# Substitutions in a minibinder against an Hpt domain-containing protein

The target was an Hpt domain-containing protein from a Gammaproteobacteria bacterium.

Target sequence: MTEFSGGDDPILRELLPGYLARREEELKMLDEALKNKDFSTLRTIGHNLFGSGGAYGLIRVSELGRQLEVAAQQADSEEIQSTIQQMREFLSNLSI

Starting binder sequence: MTPVEKLLAFAREAYPEFLEELKGESGPQREVLADNAEDMIEIVEMGVALGSSLEHVRRLLSGFESEDNEFYVIVRRKASQ

Co-folded model of the target and the binder:
């Protein structure tokens, strides 16, 4: 079960469904970037997830974003794959 | 204009300038950066729609705060002028 610290904010409440839908779509982009060893794109996605996850109060998204950014900076494909899978599981369990 | 409306105007003015700066990036990188900038604009737009204070909107945008977030840097620069 995932914690929602931003769920009471009226701005975030209105925008959250769209944000989550775009994160679901982004999983394909993460998979493709890793397949192509596009660590620059993976790093940027990770950095953006850290920031936007924090803004939406989705602490797990922010944590996984930082994890992805660090792994991409190190070109650690195994850790990147693990991080993508953790994000996929998180989003699949989040049904709001 | 309210302070949040001024921020929205700055952000909308900055966005096409930001897109021009993305010309040197790969297709995937451009898509990611543009999507992130659009998320920021949506927050400000909703702030205007809901009559939110500038402090409230800035607090939400602080998650995007980074010297590596090119759109945030551009908007911050324009807002400080």
């Amino acid at each position: 079960m995932t914690e929602f610290s931003g769920g009471d904010d009226p701005i975030l409440r209105e925008l959250l469904p769209g944000y989550l839908a775009r994160r679901e779509e982004e999983l394909k982009m993460l998979d493709e970037a890793l397949k192509n060893k596009d660590f620059s794109t993976l790093r940027t996605i990770g950095h953006n997830l850290f920031g936007s996850g924090g803004a939406y109060g989705l602490i797990r998204v922010s944590e996984l974003g930082r994890q992805l950014e660090v792994a991409a900076q190190q070109a650690d494909s195994e850790e990147i794959q693990s991080t993508i899978q953790q994000m996929r599981e998180f989003l699949s369990n989040l049904s709001i | 204009m309210t302070p949040v409306e001024k921020l929205l105007a700055f952000a909308r003015e900055a966005y096409p300038e930001f897109l021009e700066e993305l010309k040197g990036e790969s297709g995937p990188q451009r898509e990611v950066l543009a999507d992130n900038a659009e998320d920021m604009i949506e927050i400000v737009e909703m702030g205007v729609a809901l009559g939110s204070s500038l402090e409230h909107v800035r607090r939400l945008l602080s998650g995007f705060e980074s010297e590596d977030n090119e759109f945030y840097v551009i908007v911050r620069r324009k807002a400080s002028q």

All structures and effects on binding were computed, and none was measured experimentally.

## Middle of binder helix 2 and neighboring helix 3

Trial 1 introduced D39F/G63S. Binder D39 had formed a salt bridge with target R22, while G63 grazed target G51, S52 and A55. By the model, the variant was about as likely to bind as the starting design, which remained the parent sequence (the best so far). F39 lay against target L15, Y19, R22 and Y56, and S63 made little contact. The added aromatic packing may have offset the lost charge pair.

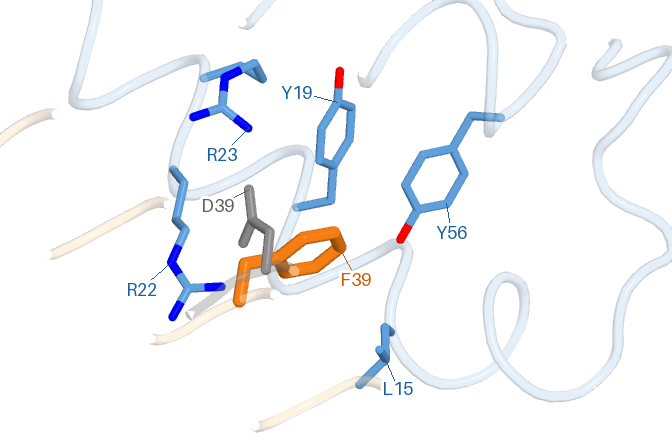
Binder D39F, with the old side chain gray, the new one orange, and target L15, Y19, R22, R23 and Y56 blue. These views use one predicted model apiece and draw its polar contacts as dashes; only those that persist from model to model count as bonds in the text.

Trial 2 made D35Y, replacing a binder aspartate that had no consistent target contact. The model rated binding far less likely. Y35 only brushed target M29, and binder V32 lost its packing there, suggesting that the ring disturbed the neighboring fit and offered little in return.

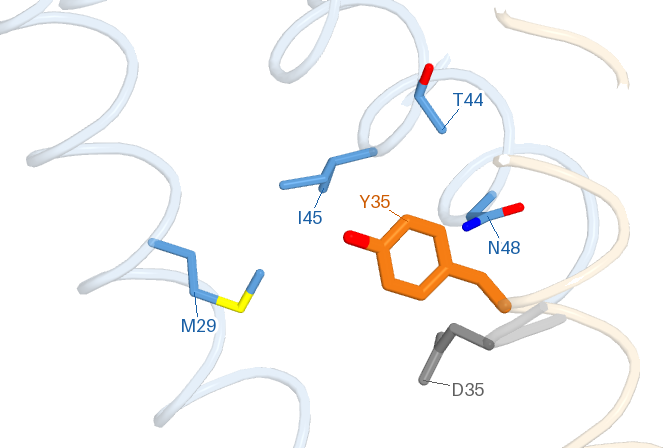
D35Y with target M29, T44, I45 and N48, the old binder superimposed on the new pose.

In trial 3, E42Q/M46I changed two binder residues touching target L15. E42 had also paired with target R22, and M46 had covered target I11 and E14. Predicted binding became less likely. Both replacements kept their packing partners, but neutral Q42 lacked the salt bridge. That loss was a plausible cause, although branched I46 could have contributed.

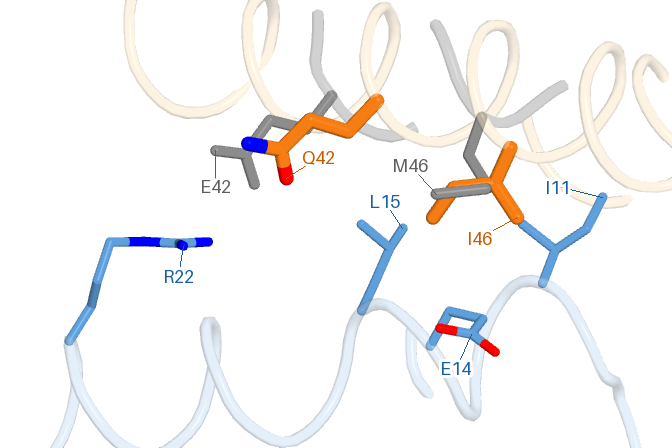
E42Q/M46I with target I11, E14, L15 and R22.

Trial 4 tested F64W in binder helix 3, where phenylalanine had rested on target S52. This variant was far less likely to bind, by the model. It could not be placed reliably on the target, so contacts offered no explanation. The indole may have been too large for the site.

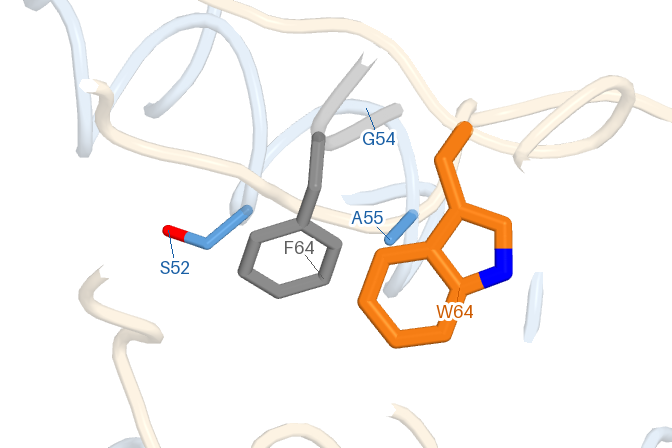
F64W with target S52, G54 and A55, the variant superimposed on the earlier pose.

## Along binder helix 2 and near target H47

Trial 5 made V32A at a binder position wedged against target M29, T44 and I45. The model found the variant more likely to bind, and it became the parent sequence. A32 retained target I45 and hydrogen-bonded through its backbone to target N48, while binder Q29 gained a backbone hydrogen bond to target T41. The smaller, helix-favoring side chain probably let the helices sit closer.

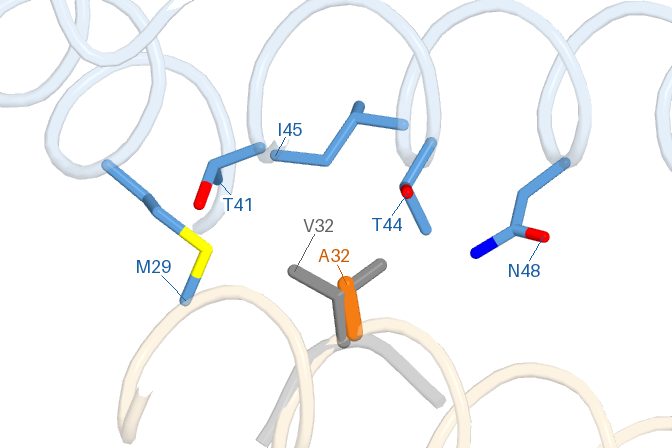
V32A with target M29, T41, T44, I45 and N48.

Trial 6, E42Q/M46H, revisited the binder pair contacting target I11, E14, L15 and R22. Binding was computed to be less likely than with the new parent sequence. Local packing persisted, but the salt bridge from position 42 disappeared. Binder Q29, D39 and H56 also lost interactions with target T41, R23 and P10, respectively. The substitution shared with trial 3 pointed to charge loss, without excluding a cost of replacing M46.

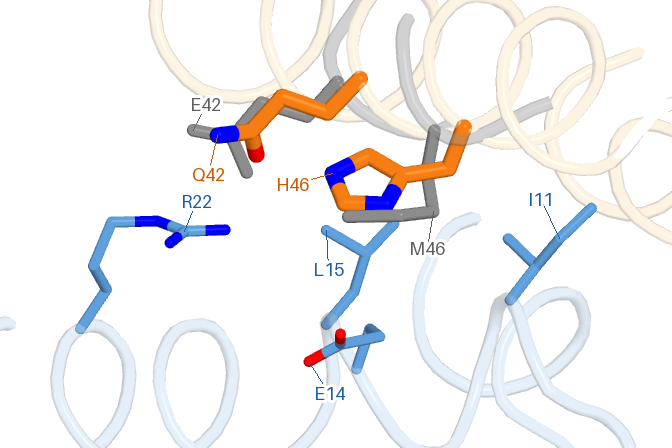
E42Q/M46H with target I11, E14, L15 and R22.

Trial 7 combined P28E/E42T/D68V. Binder P28 had skimmed target M29, D38 and T41, E42 had engaged target L15 and R22, and loop residue D68 had scarcely reached target H47. The combination lowered the modeled likelihood of binding. E28 now packed against target M29 and V68 against target H47, but T42 made no salt bridge, and other contacts were both gained and lost. Charge loss at position 42 was again a possible cause, though not an isolated one.

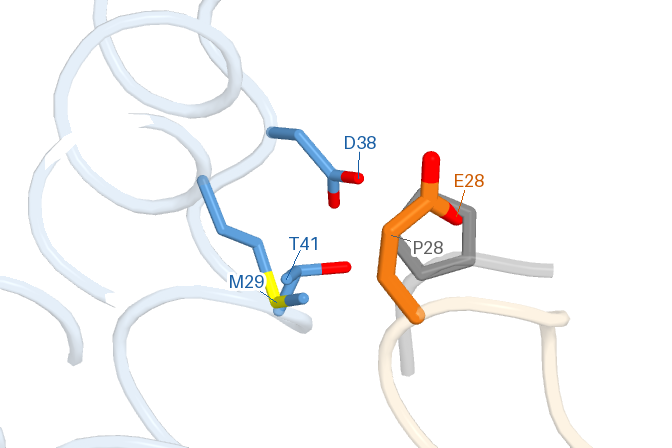
P28E with target M29, D38 and T41.

Trial 8 used E42D alone, shortening the binder side chain that met target L15 and R22. The predicted likelihood of binding was essentially unchanged, and the parent sequence stayed. D42 preserved both packing and salt bridge, consistent with charge mattering more than length here.

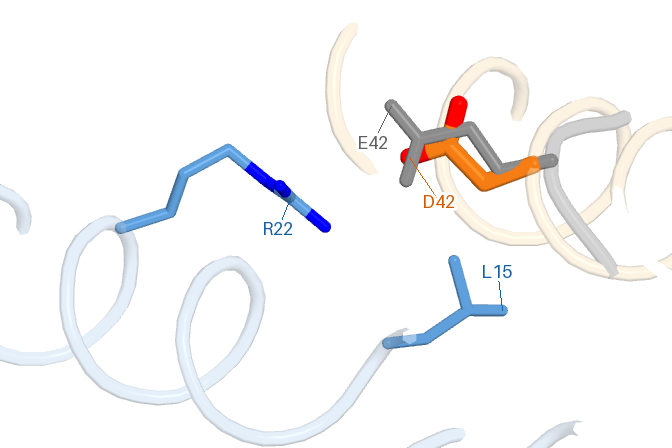
E42D with target L15 and R22.

In trial 9, N36Q/S66Y replaced binder N36, which lay against target N48, and helix 3 residue S66, which grazed target H47. The result was less likely to bind, by the model. Q36 hydrogen-bonded to target N48 and Y66 packed against target H47, but binder A32 lost target I45, and binder Q29 lost its backbone bond to target T41. The larger residues may have undone the close approach associated with V32A.

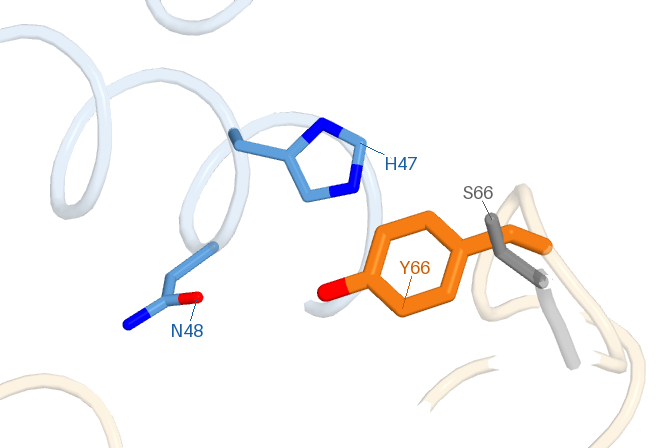
S66Y with target H47 and N48.

Trial 10 tested Q29V. Binder Q29 had packed against target S40, T41 and T44 and hydrogen-bonded to both threonines. Modeled binding became far less likely. V29 held no stable contact, and binder E31, A32 and L33 lost their packing against target M29, I45 and T44, respectively. Valine probably lacked the reach to hold this end of the helix in place.

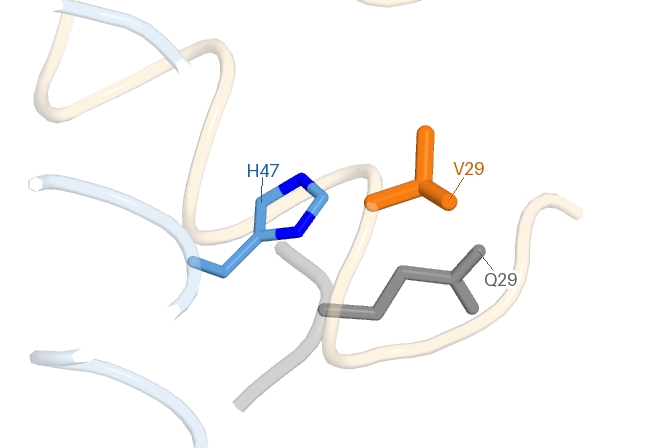
Q29V with target H47, the old binder superimposed on the new pose.

## Binder helix 3 and the start of helix 2

Trial 11 introduced G63P/E67A into binder helix 3. G63 had lightly touched target G51 and A55, and E67 had no persistent partner. By the model, this pair made binding more likely, and both substitutions entered the parent sequence. P63 sat against target G54 and A55, while A67 met target F50 and made a backbone hydrogen bond to target H47. Binder N36 gained a bond to the backbone of target N48, and binder D39 gained contacts with target Y19 and Y56, although binder Q29 lost its backbone bond to target T41. Compact nonpolar residues apparently suited this glycine-rich surface, but neither substitution could be credited separately.

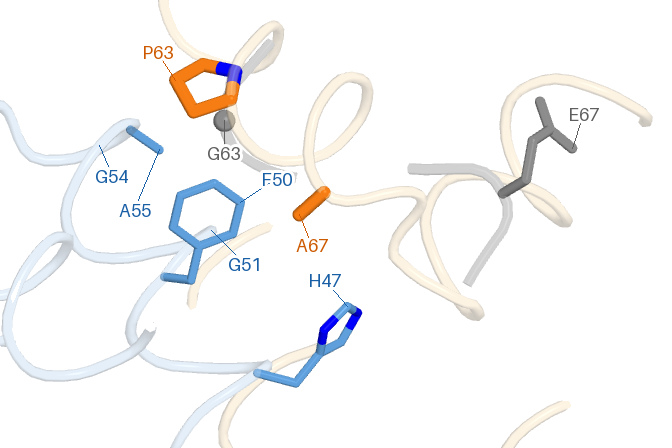
G63P/E67A with target H47, F50, G51, G54 and A55.

Trial 12 combined Q29I/E42D/F64Y. Binder Q29 had hydrogen-bonded to target S40 and T44, E42 had engaged target L15 and R22, and F64 had covered target G51, S52 and A55. The variant was predicted to be more likely to bind, and all three substitutions were carried forward. I29 packed across target S40, T41 and T44, binder P28 gained packing against target T41, and D42 and Y64 kept their predecessors' partners. Isoleucine, one carbon larger than valine, may have reached far enough to substitute packing for hydrogen bonds. E42D had been neutral earlier, so Q29I or F64Y seemed the likelier source of the gain.

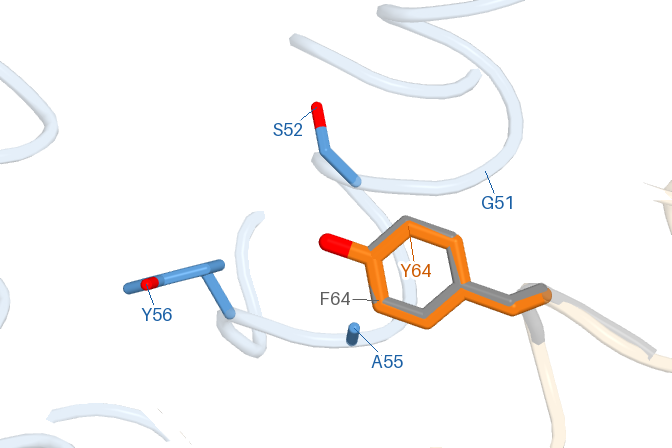
F64Y with target G51, S52, A55 and Y56.

Trial 13 made L33Q, at a binder leucine resting on target T44. The model judged binding about equally likely, and leucine was retained. Q33 kept that packing and hydrogen-bonded to target N48, while binder A32 lost its backbone bond to the same residue. One bond seemingly replaced another.

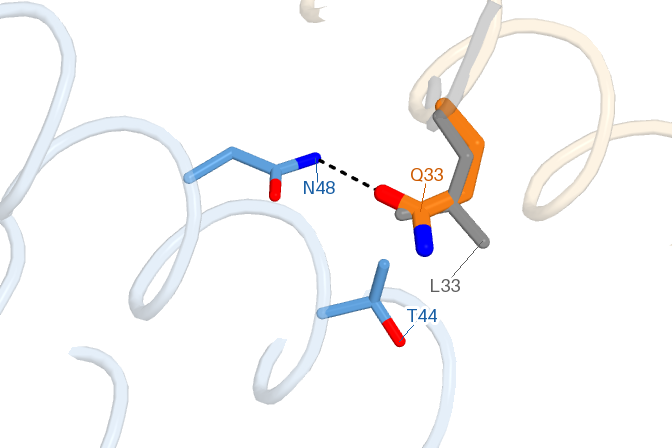
L33Q with target T44 and N48.

## The patch around target I11

Trial 14 tested L50Y/L60F. Binder L50 had contacted target P10 and I11, and binder L60 had contacted target D9, I11 and L12. Binding was far less likely in the model. Both rings kept those partners, Y50 added target E14, and binder D68 hydrogen-bonded to target H47. However, binder N36 lost its bond to the backbone of target N48, and binder D39 lost target Y56. Extra bulk at this edge may have shifted the center of the interface.

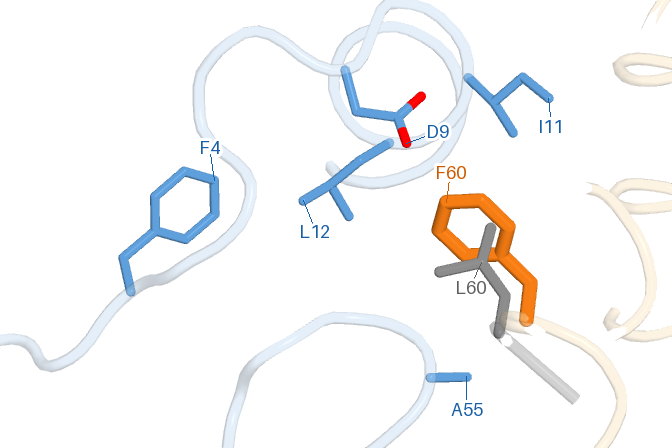
L60F with target F4, D9, I11, L12 and A55.

In trial 15, G47F replaced a glycine in binder helix 2 that had only just reached target I11. The computed likelihood of binding fell sharply. F47 packed against I11, but binder L50 lost target P10, binder D42 lost target L15, and binder N36 lost its bond to the backbone of target N48. The ring probably occupied space needed for a close fit.

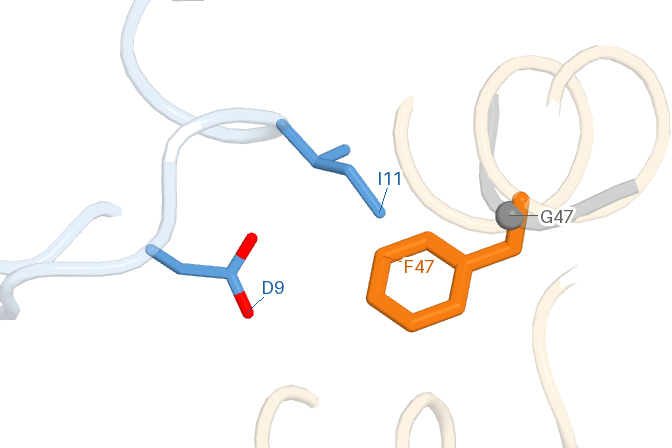
G47F with target D9 and I11.

## Binder helix 3 opposite target F50

Trial 16 made A67P. Binder A67 had touched target F50 and formed a backbone hydrogen bond with target H47. The variant was less likely to bind, by the model. P67 had no lasting target contact, and binder N36 and D39 lost their hydrogen bonds to target N48 and Y56, respectively. Proline restricts the backbone and lacks an amide hydrogen, either of which could have disrupted this site.

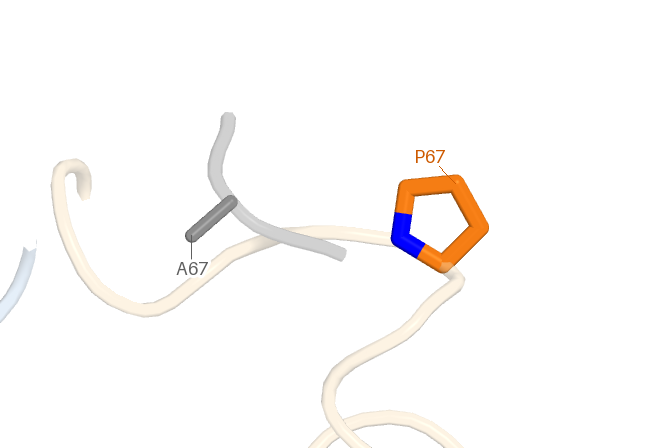
A67P, the old binder superimposed on the new pose, with no target residue near enough to draw.

## The whole interface

The best design came from trial 12 and carried Q29I/V32A/E42D/G63P/F64Y/E67A. By the model, it was far more likely to bind than the starting design, and its interface was predicted with confidence.

Final binder sequence: MTPVEKLLAFAREAYPEFLEELKGESGPIREALADNAEDMIDIVEMGVALGSSLEHVRRLLSPYESADNEFYVIVRRKASQ

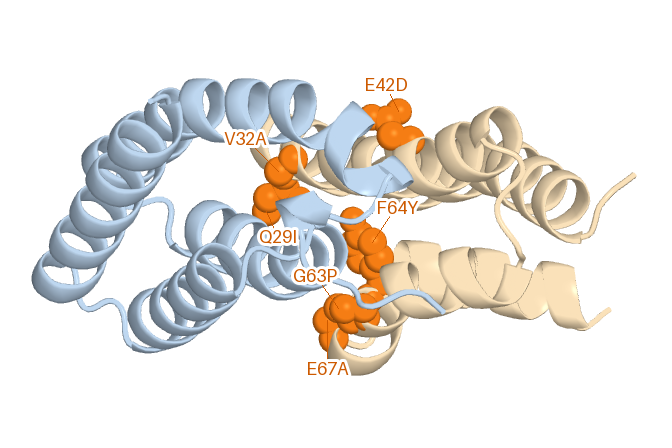
The final complex, with the target pale blue, the binder pale orange, and side chains differing from the start as orange spheres.

Against target S40 through N48, the predictions favored a closely seated binder helix 2, with small alanine at 32 and enough reach at 29, supplied by isoleucine or glutamine but not valine. Binder N36 hydrogen-bonded to target N48, and position 33 accepted leucine or glutamine. Opposite target R22, an acidic residue appeared preferable at binder position 42. Binder D39 paired with target R22 and R23, although phenylalanine was tolerated there alongside G63S.

Along target H47 through A55, the favored binder combination was compact P63 and A67 with tyrosine at 64. Around target D9 through L15, it retained nonpolar I43, M46, L50 and L60, with H56 hydrogen-bonding to target D9.

The predictions disfavored tyrosine at binder position 35, phenylalanine at 47, tryptophan at 64 and proline at 67, as well as the paired enlargements N36Q/S66Y and L50Y/L60F. Added bulk often gained a local contact while costing others, so the model generally favored side chains that let both binder helices stay close to the target.